Designing a minibinder against an SdpR family transcription factor

The target is an autorepressor of the SdpR family of transcription factors from Allobaculum, possibly just one domain of the protein. Its site is largely helical, with a hydrophobic surface bordered by charged side chains. The binder is a 63-residue minibinder that meets it with two helices and the loop between them.

Target sequence: MALQNVLKTCSDPINRQILDLLREQSMNAGEIARHFSISAAAVSQHLSALKTAGLVRCERSGKFLVYELNASVLEEAAIWIQSLLNTAPAEQMDSNSVPSESSAAKI

Starting binder: SPSRSSSSSREARRRRRRRLAFYEAVLDFLYNVGKNADIGNEEDIKKTVEKHGDYFREKMAAA

Here is the predicted structure of the unmutated complex.
């Protein structure tokens, strides 16, 4: 994941609005453009940047390219955020003792 | 084999709702980090994430 490019791209207000639209459903570029007052060419440039950052994917459906949110990039970002927040001195947590089957071993 | 289509549909809708809330929380946090950090400076990005970490934990717990 190219983190700096993801952050730069996500912090653009138009890109964020496009990502919010695609969170609800996939759309082609024309459908996306109807939500904005900027030109369709400008929307297309934003979509190109989002695709380059990996935040969206597109597939051909008939004569249209349909865009969708790239969930795996958002999942990777969340894992990265959590790793930063969990990186602390060694006493932060019991050494990775995650096997939580203790509730099942009741005898 | 028992069919549980109605409970399966309700669970699927619940999973979708959690997934959408998760994406919103991540996008919102990334937006705010990108607005507040010097993006060319990886150390400043990490400090910005750490500074607002309680907010992210709260959003993820609500999702």
């Amino acid at each position: 994941m190219a983190l700096q490019n993801v952050l730069k791209t996500c912090s653009d207000p138009i890109n964020r609005q496009i990502l919010d639209l695609l969170r609800e459903q996939s759309m082609n570029a024309g459908e996306i453009a109807r939500h904005f007052s900027i030109s369709a060419a400008a929307v297309s440039q934003h979509l190109s940047a989002l695709k380059t950052a990996g935040l969206v994917r597109c597939e051909r459906s008939g004569k249209f390219l349909v865009y969708e949110l790239n969930a795996s990039v958002l999942e990777e970002a969340a894992i990265w955020i959590q790793s930063l927040l969990n990186t602390a001195p060694a006493e932060q947590m019991d050494s990775n003792s995650v096997p939580s089957e203790s509730s099942a071993a009741k005898i | 084999s028992p069919s549980r289509s109605s409970s399966s549909s309700r669970e699927a809708r619940r999973r979708r709702r959690r997934r959408l809330a998760f994406y919103e929380a991540v996008l919102d946090f990334l937006y705010n980090v990108g607005k507040n950090a010097d993006i060319g400076n990886e150390e400043d990005i990490k400090k910005t994430v750490e500074k607002h970490g309680d907010y992210f934990r709260e959003k993820m717990a609500a999702a």

All structures and outcomes here come from computation, and none from experiment. Every substitution is in the binder, and each mutant is built on the running best and compared with it.

Mutant 1. Val26 to Glu and Arg57 to Gln. The valine rests on target Leu74, and the arginine lies against target Leu85, hydrogen-bonding to its backbone. Following these substitutions, the complex shows impaired predicted binding. Glu26 keeps Leu74 and reaches target Ala78, while Gln57 loses the hydrogen bond. A carboxylate on this nonpolar patch may be costly, though either substitution could be responsible.

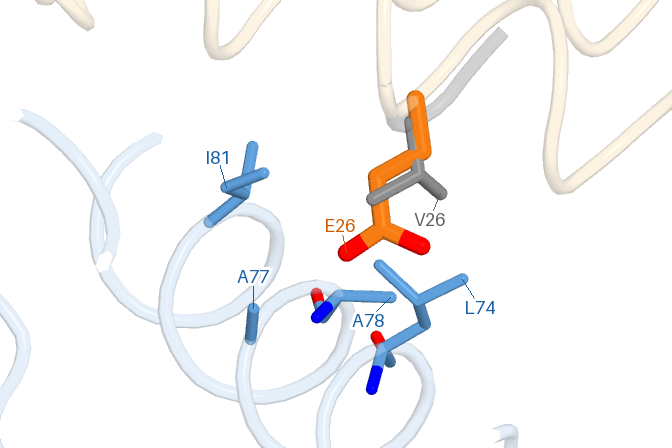
Val26 to Glu near target Leu74 and Ala78, with the old side chain gray, the new one orange and the target's residues blue. The close-ups each come from a single predicted structure, whose polar contacts are dashed; a bond that most other predictions lack is treated as absent in the text.

Mutant 2. Phe22 to Tyr and Ile39 to Gln. Phe22 contacts target Glu75 and Ala78, and Ile39, in the loop, covers target Gln4 and Lys8. The variant is predicted to engage the target less strongly than the running best does. Tyr22 adds a hydrogen bond to Glu75, but Gln39 finds no lasting partner. The lost loop packing plausibly outweighs the new bond.

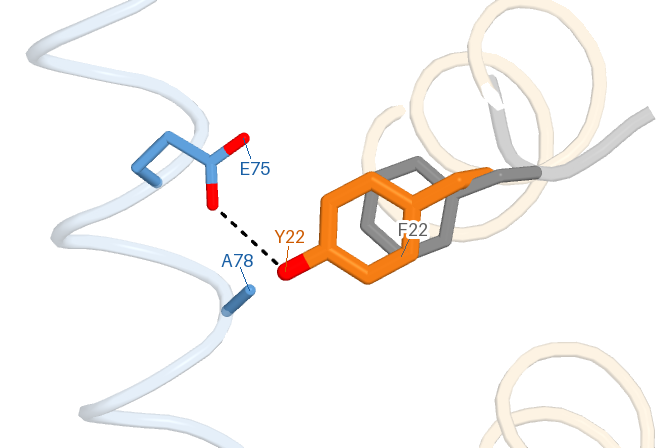
Phe22 to Tyr beside target Glu75 and Ala78, with the old binder laid onto the new pose.

Mutant 3. Val33 to Thr and Gly34 to Thr. Val33 sits on target Leu7, and Gly34 only grazes Leu7 and target Ser11. The modeled complex suggests that the pair loosens binding. Both threonines contact Leu7, and Thr34 also meets Ser11, but binder Leu30 slips off target Ala77. Hydroxyls may suit the leucine poorly, or the added bulk may push the helix away.

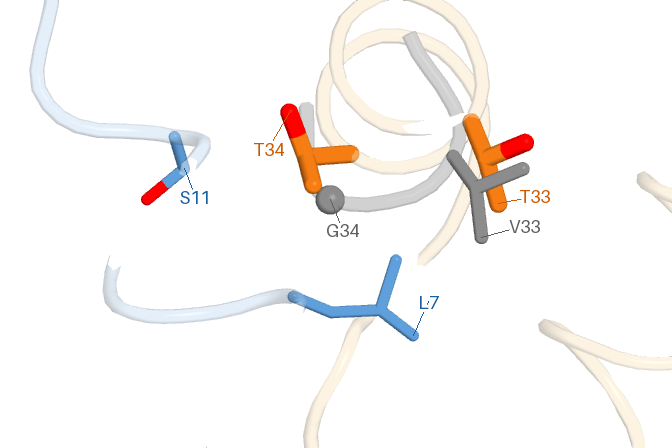
Val33 to Thr and Gly34 to Thr, with target Leu7 and Ser11.

Mutant 4. Leu27 to Ile and Val49 to Ala. Leu27 touches target Arg16, Leu19 and Leu74, and Val49 touches target Trp80 and Leu84. The binder bearing both is expected to engage the target more tightly, and it becomes the running best. Ile27 gives up Leu74 and Ala49 gives up Trp80, while binder Val26 gains target Ala78 and binder Asp28 packs against target Arg16. The reshaped side chains may let the helices seat better, but the credit belongs to the pair.

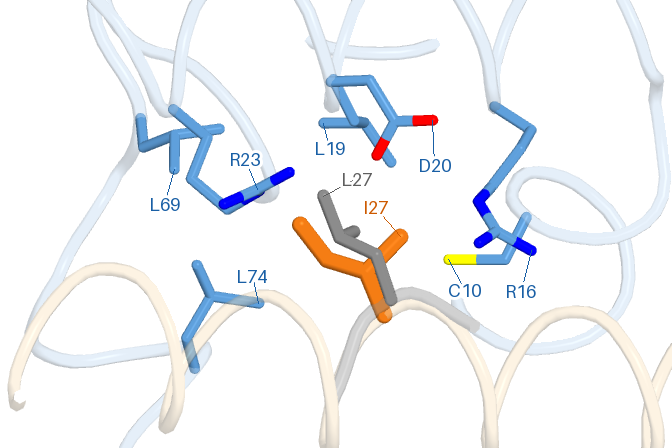
Leu27 to Ile among target Arg16, Leu19 and Leu74.

Mutant 5. Asp28 to Phe and Ile39 to Leu. Asp28 forms a salt bridge with target Arg16, and Ile39 now spans target Gln4, Leu7 and Lys8. With these substitutions, computed binding is impaired. Phe28 lies against the arginine but cannot pair with its charge. Leu39 keeps Leu7 and Lys8, and meets Gln4 through a backbone hydrogen bond. The lost salt bridge or the altered loop fit could each contribute.

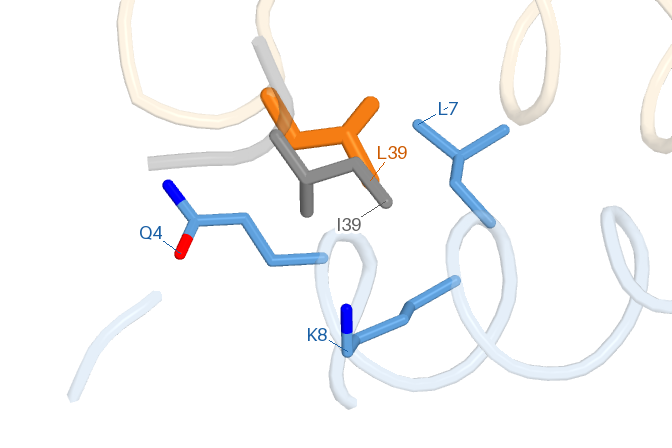
Ile39 to Leu beside target Gln4, Leu7 and Lys8.

Mutant 6. Lys35 to Glu and Phe56 to Val. Lys35 just brushes target Ser11, while Phe56 rests on target Ile81. This variant is predicted to engage the target far less strongly than the running best. Glu35 stays marginal, Val56 makes no stable contact, and binder Arg16 loses its salt bridge to target Glu24. Valine is probably too short to replace the ring, although the charge reversal may also matter.

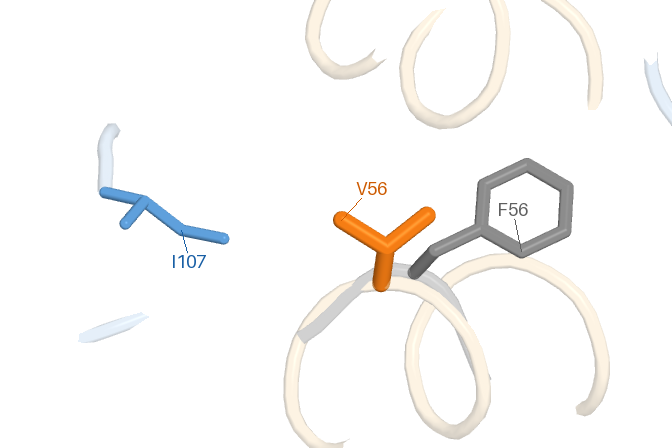
Phe56 to Val with target Ile107, the old binder laid onto the new pose.

Mutant 7. Tyr23 to Ser and Tyr31 to Ile. Tyr23 lies among target Arg23, Leu69, Ala71 and Leu74, and Tyr31 against target Ser11 and Arg16. The model suggests that these substitutions loosen binding greatly. It cannot place the binder reliably, so there are no new contacts to read. Removing two broad rings probably strips away much of the first helix's grip.

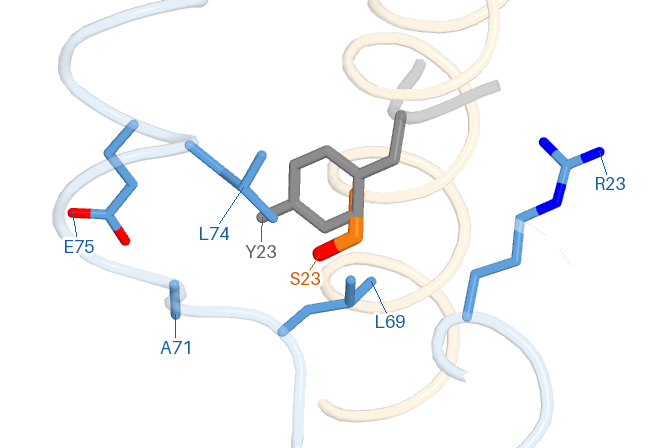
Tyr23 to Ser, with target Arg23, Leu69, Ala71 and Leu74.

Mutant 8. Val26 to Ala and Glu50 to Leu. Val26 contacts target Leu74 and Ala78, whereas Glu50 hardly reaches target Leu85. The binder bearing this pair is expected to engage the target about as tightly as the running best, which stays in place. Leu50 settles on target Leu84, Leu85 and Ala88, but Ala26 loses Ala78 and binder Arg16 lets go of target Glu24. The gains and losses may cancel.

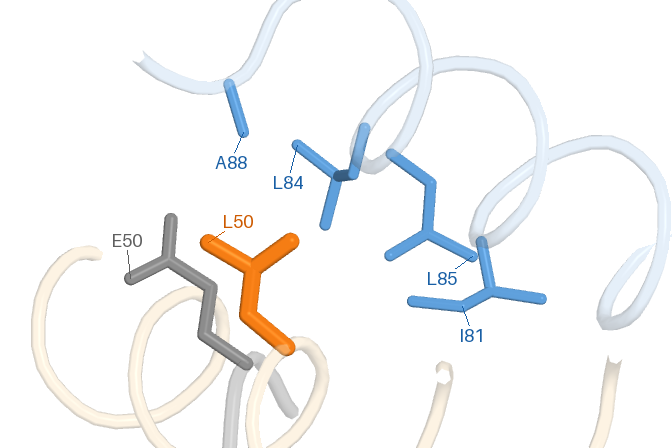
Glu50 to Leu near target Leu84, Leu85 and Ala88, with the old binder laid onto the new pose.

Mutant 9. Asp28 to Arg and Arg57 to Lys. Asp28 pairs with target Arg16, and Arg57 hydrogen-bonds to the backbone of target Leu85. Following the substitutions, predicted binding is essentially unchanged, and neither is kept. Arg28 puts a like charge beside the target's arginine, and Lys57 trades the hydrogen bond for packing on Leu85. Binder Phe56 gains target Ala78 and Gln82, which may compensate. Neither polar link seems indispensable.

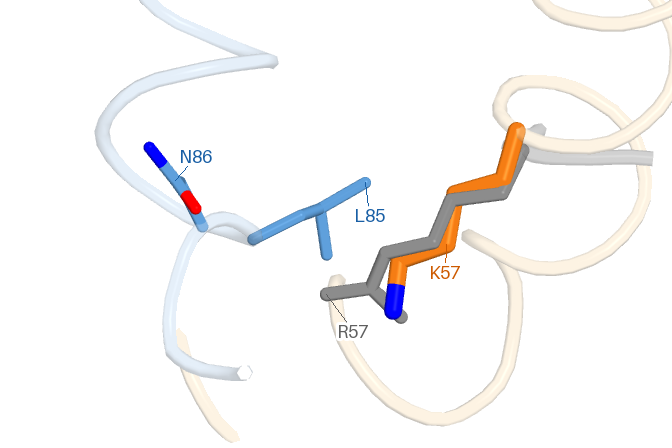
Arg57 to Lys beside target Leu85 and Asn86.

Mutant 10. Ile27 to Leu and Leu30 to Ala. Ile27 sits on target Arg16 and Leu19, and Leu30 on target Leu7 and Cys10. The variant is computed to engage the target far less strongly than the running best. Leu27 retains both partners and adds a backbone hydrogen bond to Arg16, but Ala30 reaches only Cys10. A cavity at position 30 is a likely cost, compounded perhaps by undoing the earlier change at 27.

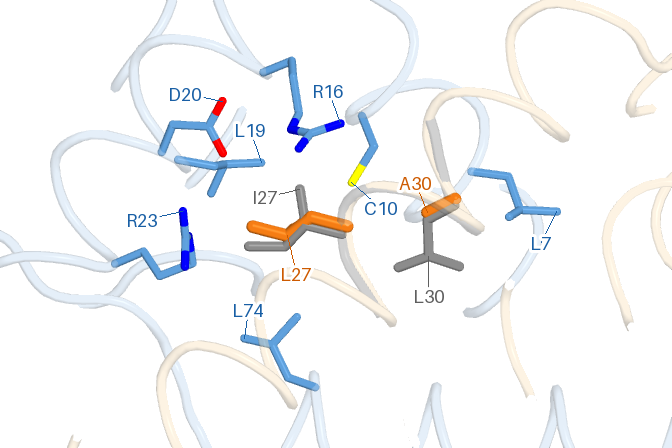
Ile27 to Leu and Leu30 to Ala, with target Leu7, Cys10, Arg16 and Leu19.

Mutant 11. Val26 to Ile and Arg57 to Ile. Val26 lies on target Leu74 and Ala78, and Arg57 bonds to the backbone of target Leu85. The modeled complex points to looser binding. Ile26 finds no additional partner, Ile57 packs against Leu85 without the hydrogen bond, and binder Phe22 loses target Glu75. Position 26 may lack room for anything larger than valine, or position 57 may prefer a long, basic side chain.

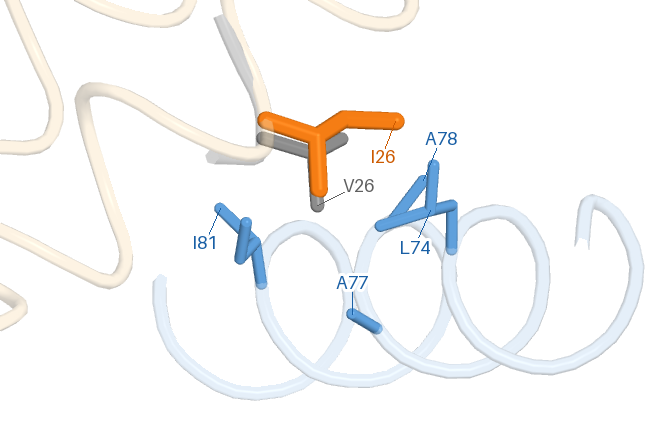
Val26 to Ile near target Leu74, Ala77, Ala78 and Ile81.

Mutant 12. Arg16 to Asn and Arg57 to Val. Binder Arg16 holds target Glu24 by a salt bridge and a hydrogen bond to its backbone, and Arg57 bonds to the backbone of target Leu85. The binder bearing both is predicted to engage the target less tightly. Asn16 has no persistent contact, and Val57 scarcely reaches Leu85. Both replacements appear too short, loosening opposite ends of the interface at once.

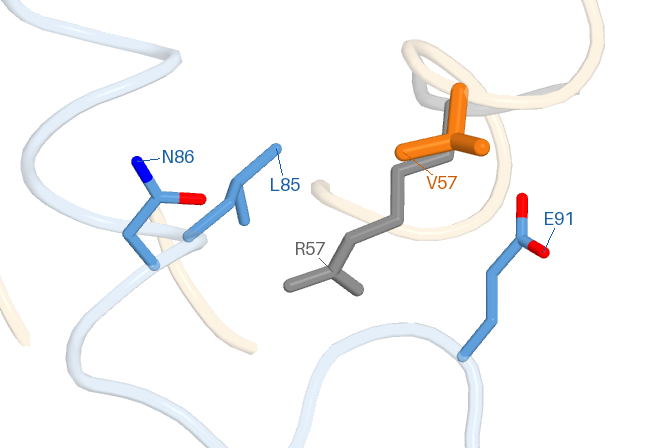
Arg57 to Val near target Leu85, Asn86 and Glu91.

Mutant 13. Glu24 to Asp and Phe29 to Met. Binder Glu24 lies against target Arg23, and Phe29 against target Ile81 and Leu85. Following these substitutions, the complex shows improved predicted binding, and this mutant becomes the running best. Asp24 stays on Arg23, and Met29 keeps only Ile81. Binder Phe56 gains target Gln82 and Leu85, and binder Phe22 gains target Leu74, though some contacts lapse elsewhere. The flexible methionine may make room for Phe56, but its effect cannot be separated from the aspartate's.

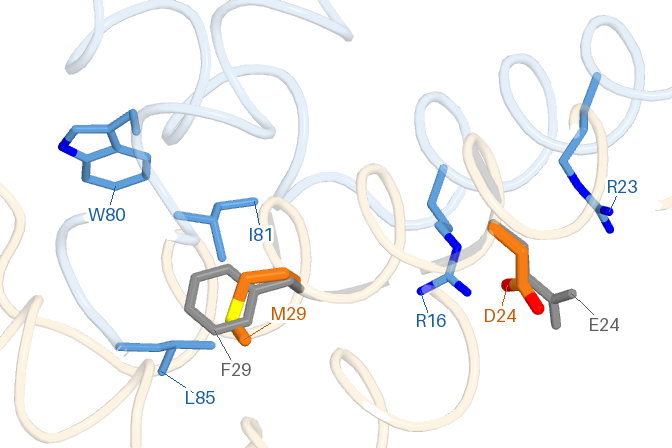
Glu24 to Asp and Phe29 to Met, with target Arg23, Ile81 and Leu85.

Mutant 14. Tyr23 to Trp and Ile39 to Asn. Tyr23 contacts target Arg23, Leu69 and Leu74, and Ile39 covers target Gln4, Leu7 and Lys8. This variant is expected to engage the target far less strongly than the running best. Trp23 exchanges Leu69 for target Ala71, binder Phe22 comes off target Leu74 and Glu75, and Asn39 only skims its former partners. The larger ring may displace the helix while the polar residue weakens the loop's hold.

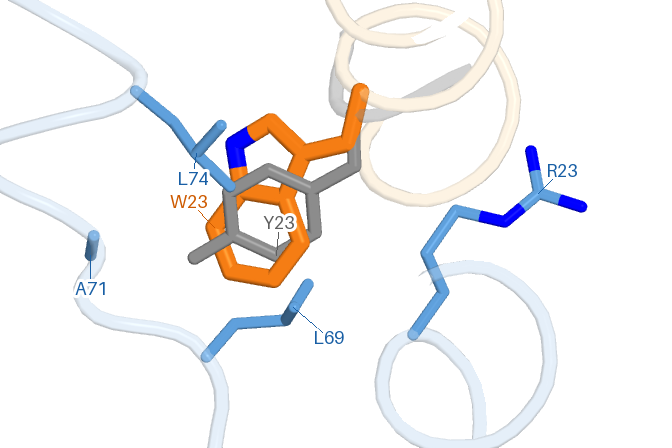
Tyr23 to Trp among target Arg23, Leu69, Ala71 and Leu74.

Mutant 15. Ile45 to Val and Lys46 to Gln. Ile45 rests on target Trp80, and Lys46 hydrogen-bonds to the backbone of target Thr87 and Ala88. The model suggests that the pair does not appreciably change binding, and it is not carried forward. Val45 still meets Trp80, and Gln46 bonds to the backbone of target Leu84 and Thr87. Each replacement seems to do its predecessor's job.

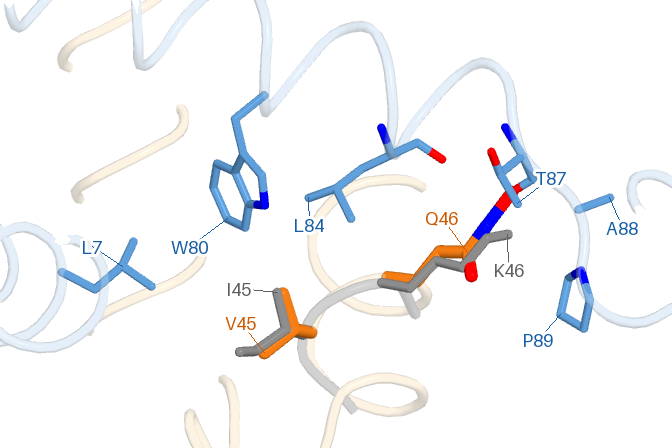
Ile45 to Val and Lys46 to Gln, with target Trp80, Leu84, Thr87 and Ala88.

Mutant 16. Leu20 to Gln and Ile45 to Met. Leu20 lies along target Arg23 and hydrogen-bonds to it through the binder backbone, while Ile45 touches target Trp80. The binder bearing both is predicted to engage the target about as tightly as the running best, which is retained. Gln20 hydrogen-bonds to Arg23 and reaches target Glu24, and Met45 keeps Trp80. Polar bonds at this edge probably do little more than replace bonds to water.

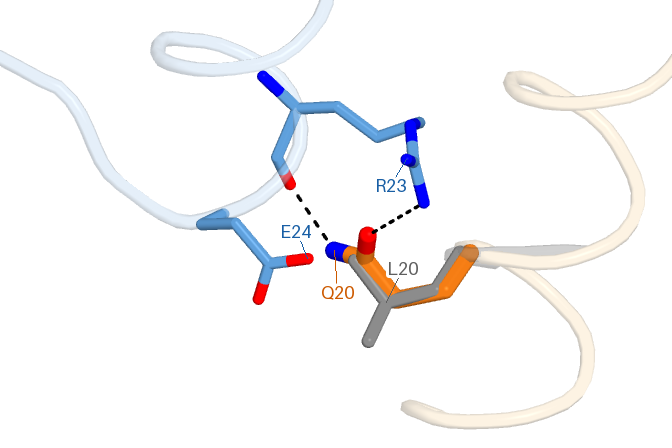
Leu20 to Gln beside target Arg23 and Glu24.

Mutant 17. Ile27 to Glu and Gly34 to Arg. Ile27 packs against target Arg16 and Leu19, and Gly34 is in faint contact with target Leu7 and Ser11. Following these substitutions, computed binding is severely impaired. No trustworthy placement of the binder emerges, so the cause is uncertain. Glutamate would bring a charge against Leu19, and arginine may not fit where glycine sat.

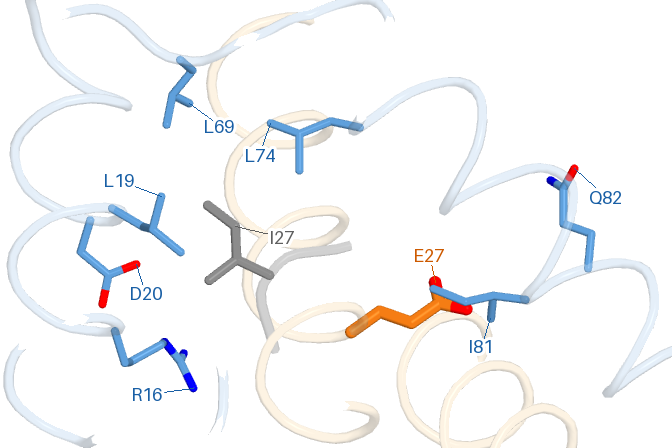
Ile27 to Glu near target Arg16, Leu19 and Asp20, with the variant laid onto the earlier design's pose.

The best design overall is mutant 13, which carries Glu24 to Asp, Leu27 to Ile, Phe29 to Met and Val49 to Ala. It is predicted to bind far better than the starting binder, with a confidently modeled interface.

Final binder: SPSRSSSSSREARRRRRRRLAFYDAVIDMLYNVGKNADIGNEEDIKKTAEKHGDYFREKMAAA

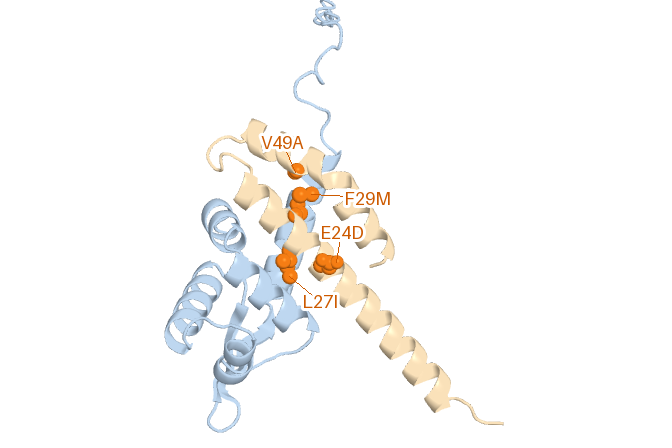
The whole final complex, with the target pale blue, the binder pale orange and the side chains that differ from the start as orange spheres.

The predictions favor a well-fitted hydrophobic face, with the caution that every substitution was tested in a pair. On the binder's first helix, that means tyrosine at 23 against target Leu69 and Leu74, isoleucine at 27 on target Leu19, leucine at 30 by target Cys10, and tyrosine at 31 by target Ser11 and Arg16. The loop does best with isoleucine at 39, over target Gln4, Leu7 and Lys8, and the second helix with phenylalanine at 56, on target Ile81 and Leu85. More bulk is not always better: the favored design has a small side chain at 26, methionine at 29, glycine at 34 and alanine at 49.

Around that face, the predictions favor binder Arg16 opposite target Glu24, aspartates at binder positions 24 and 28 near target Arg23 and Arg16, and arginine or lysine at 57, although single polar links appear expendable. Binder positions 20, 45 and 46 look tolerant. The changes to avoid, on these predictions, are charges at 26 or 27, polar residues at 39, added bulk at 34, a much smaller or larger side chain at 23, and shortening at 30 or 56.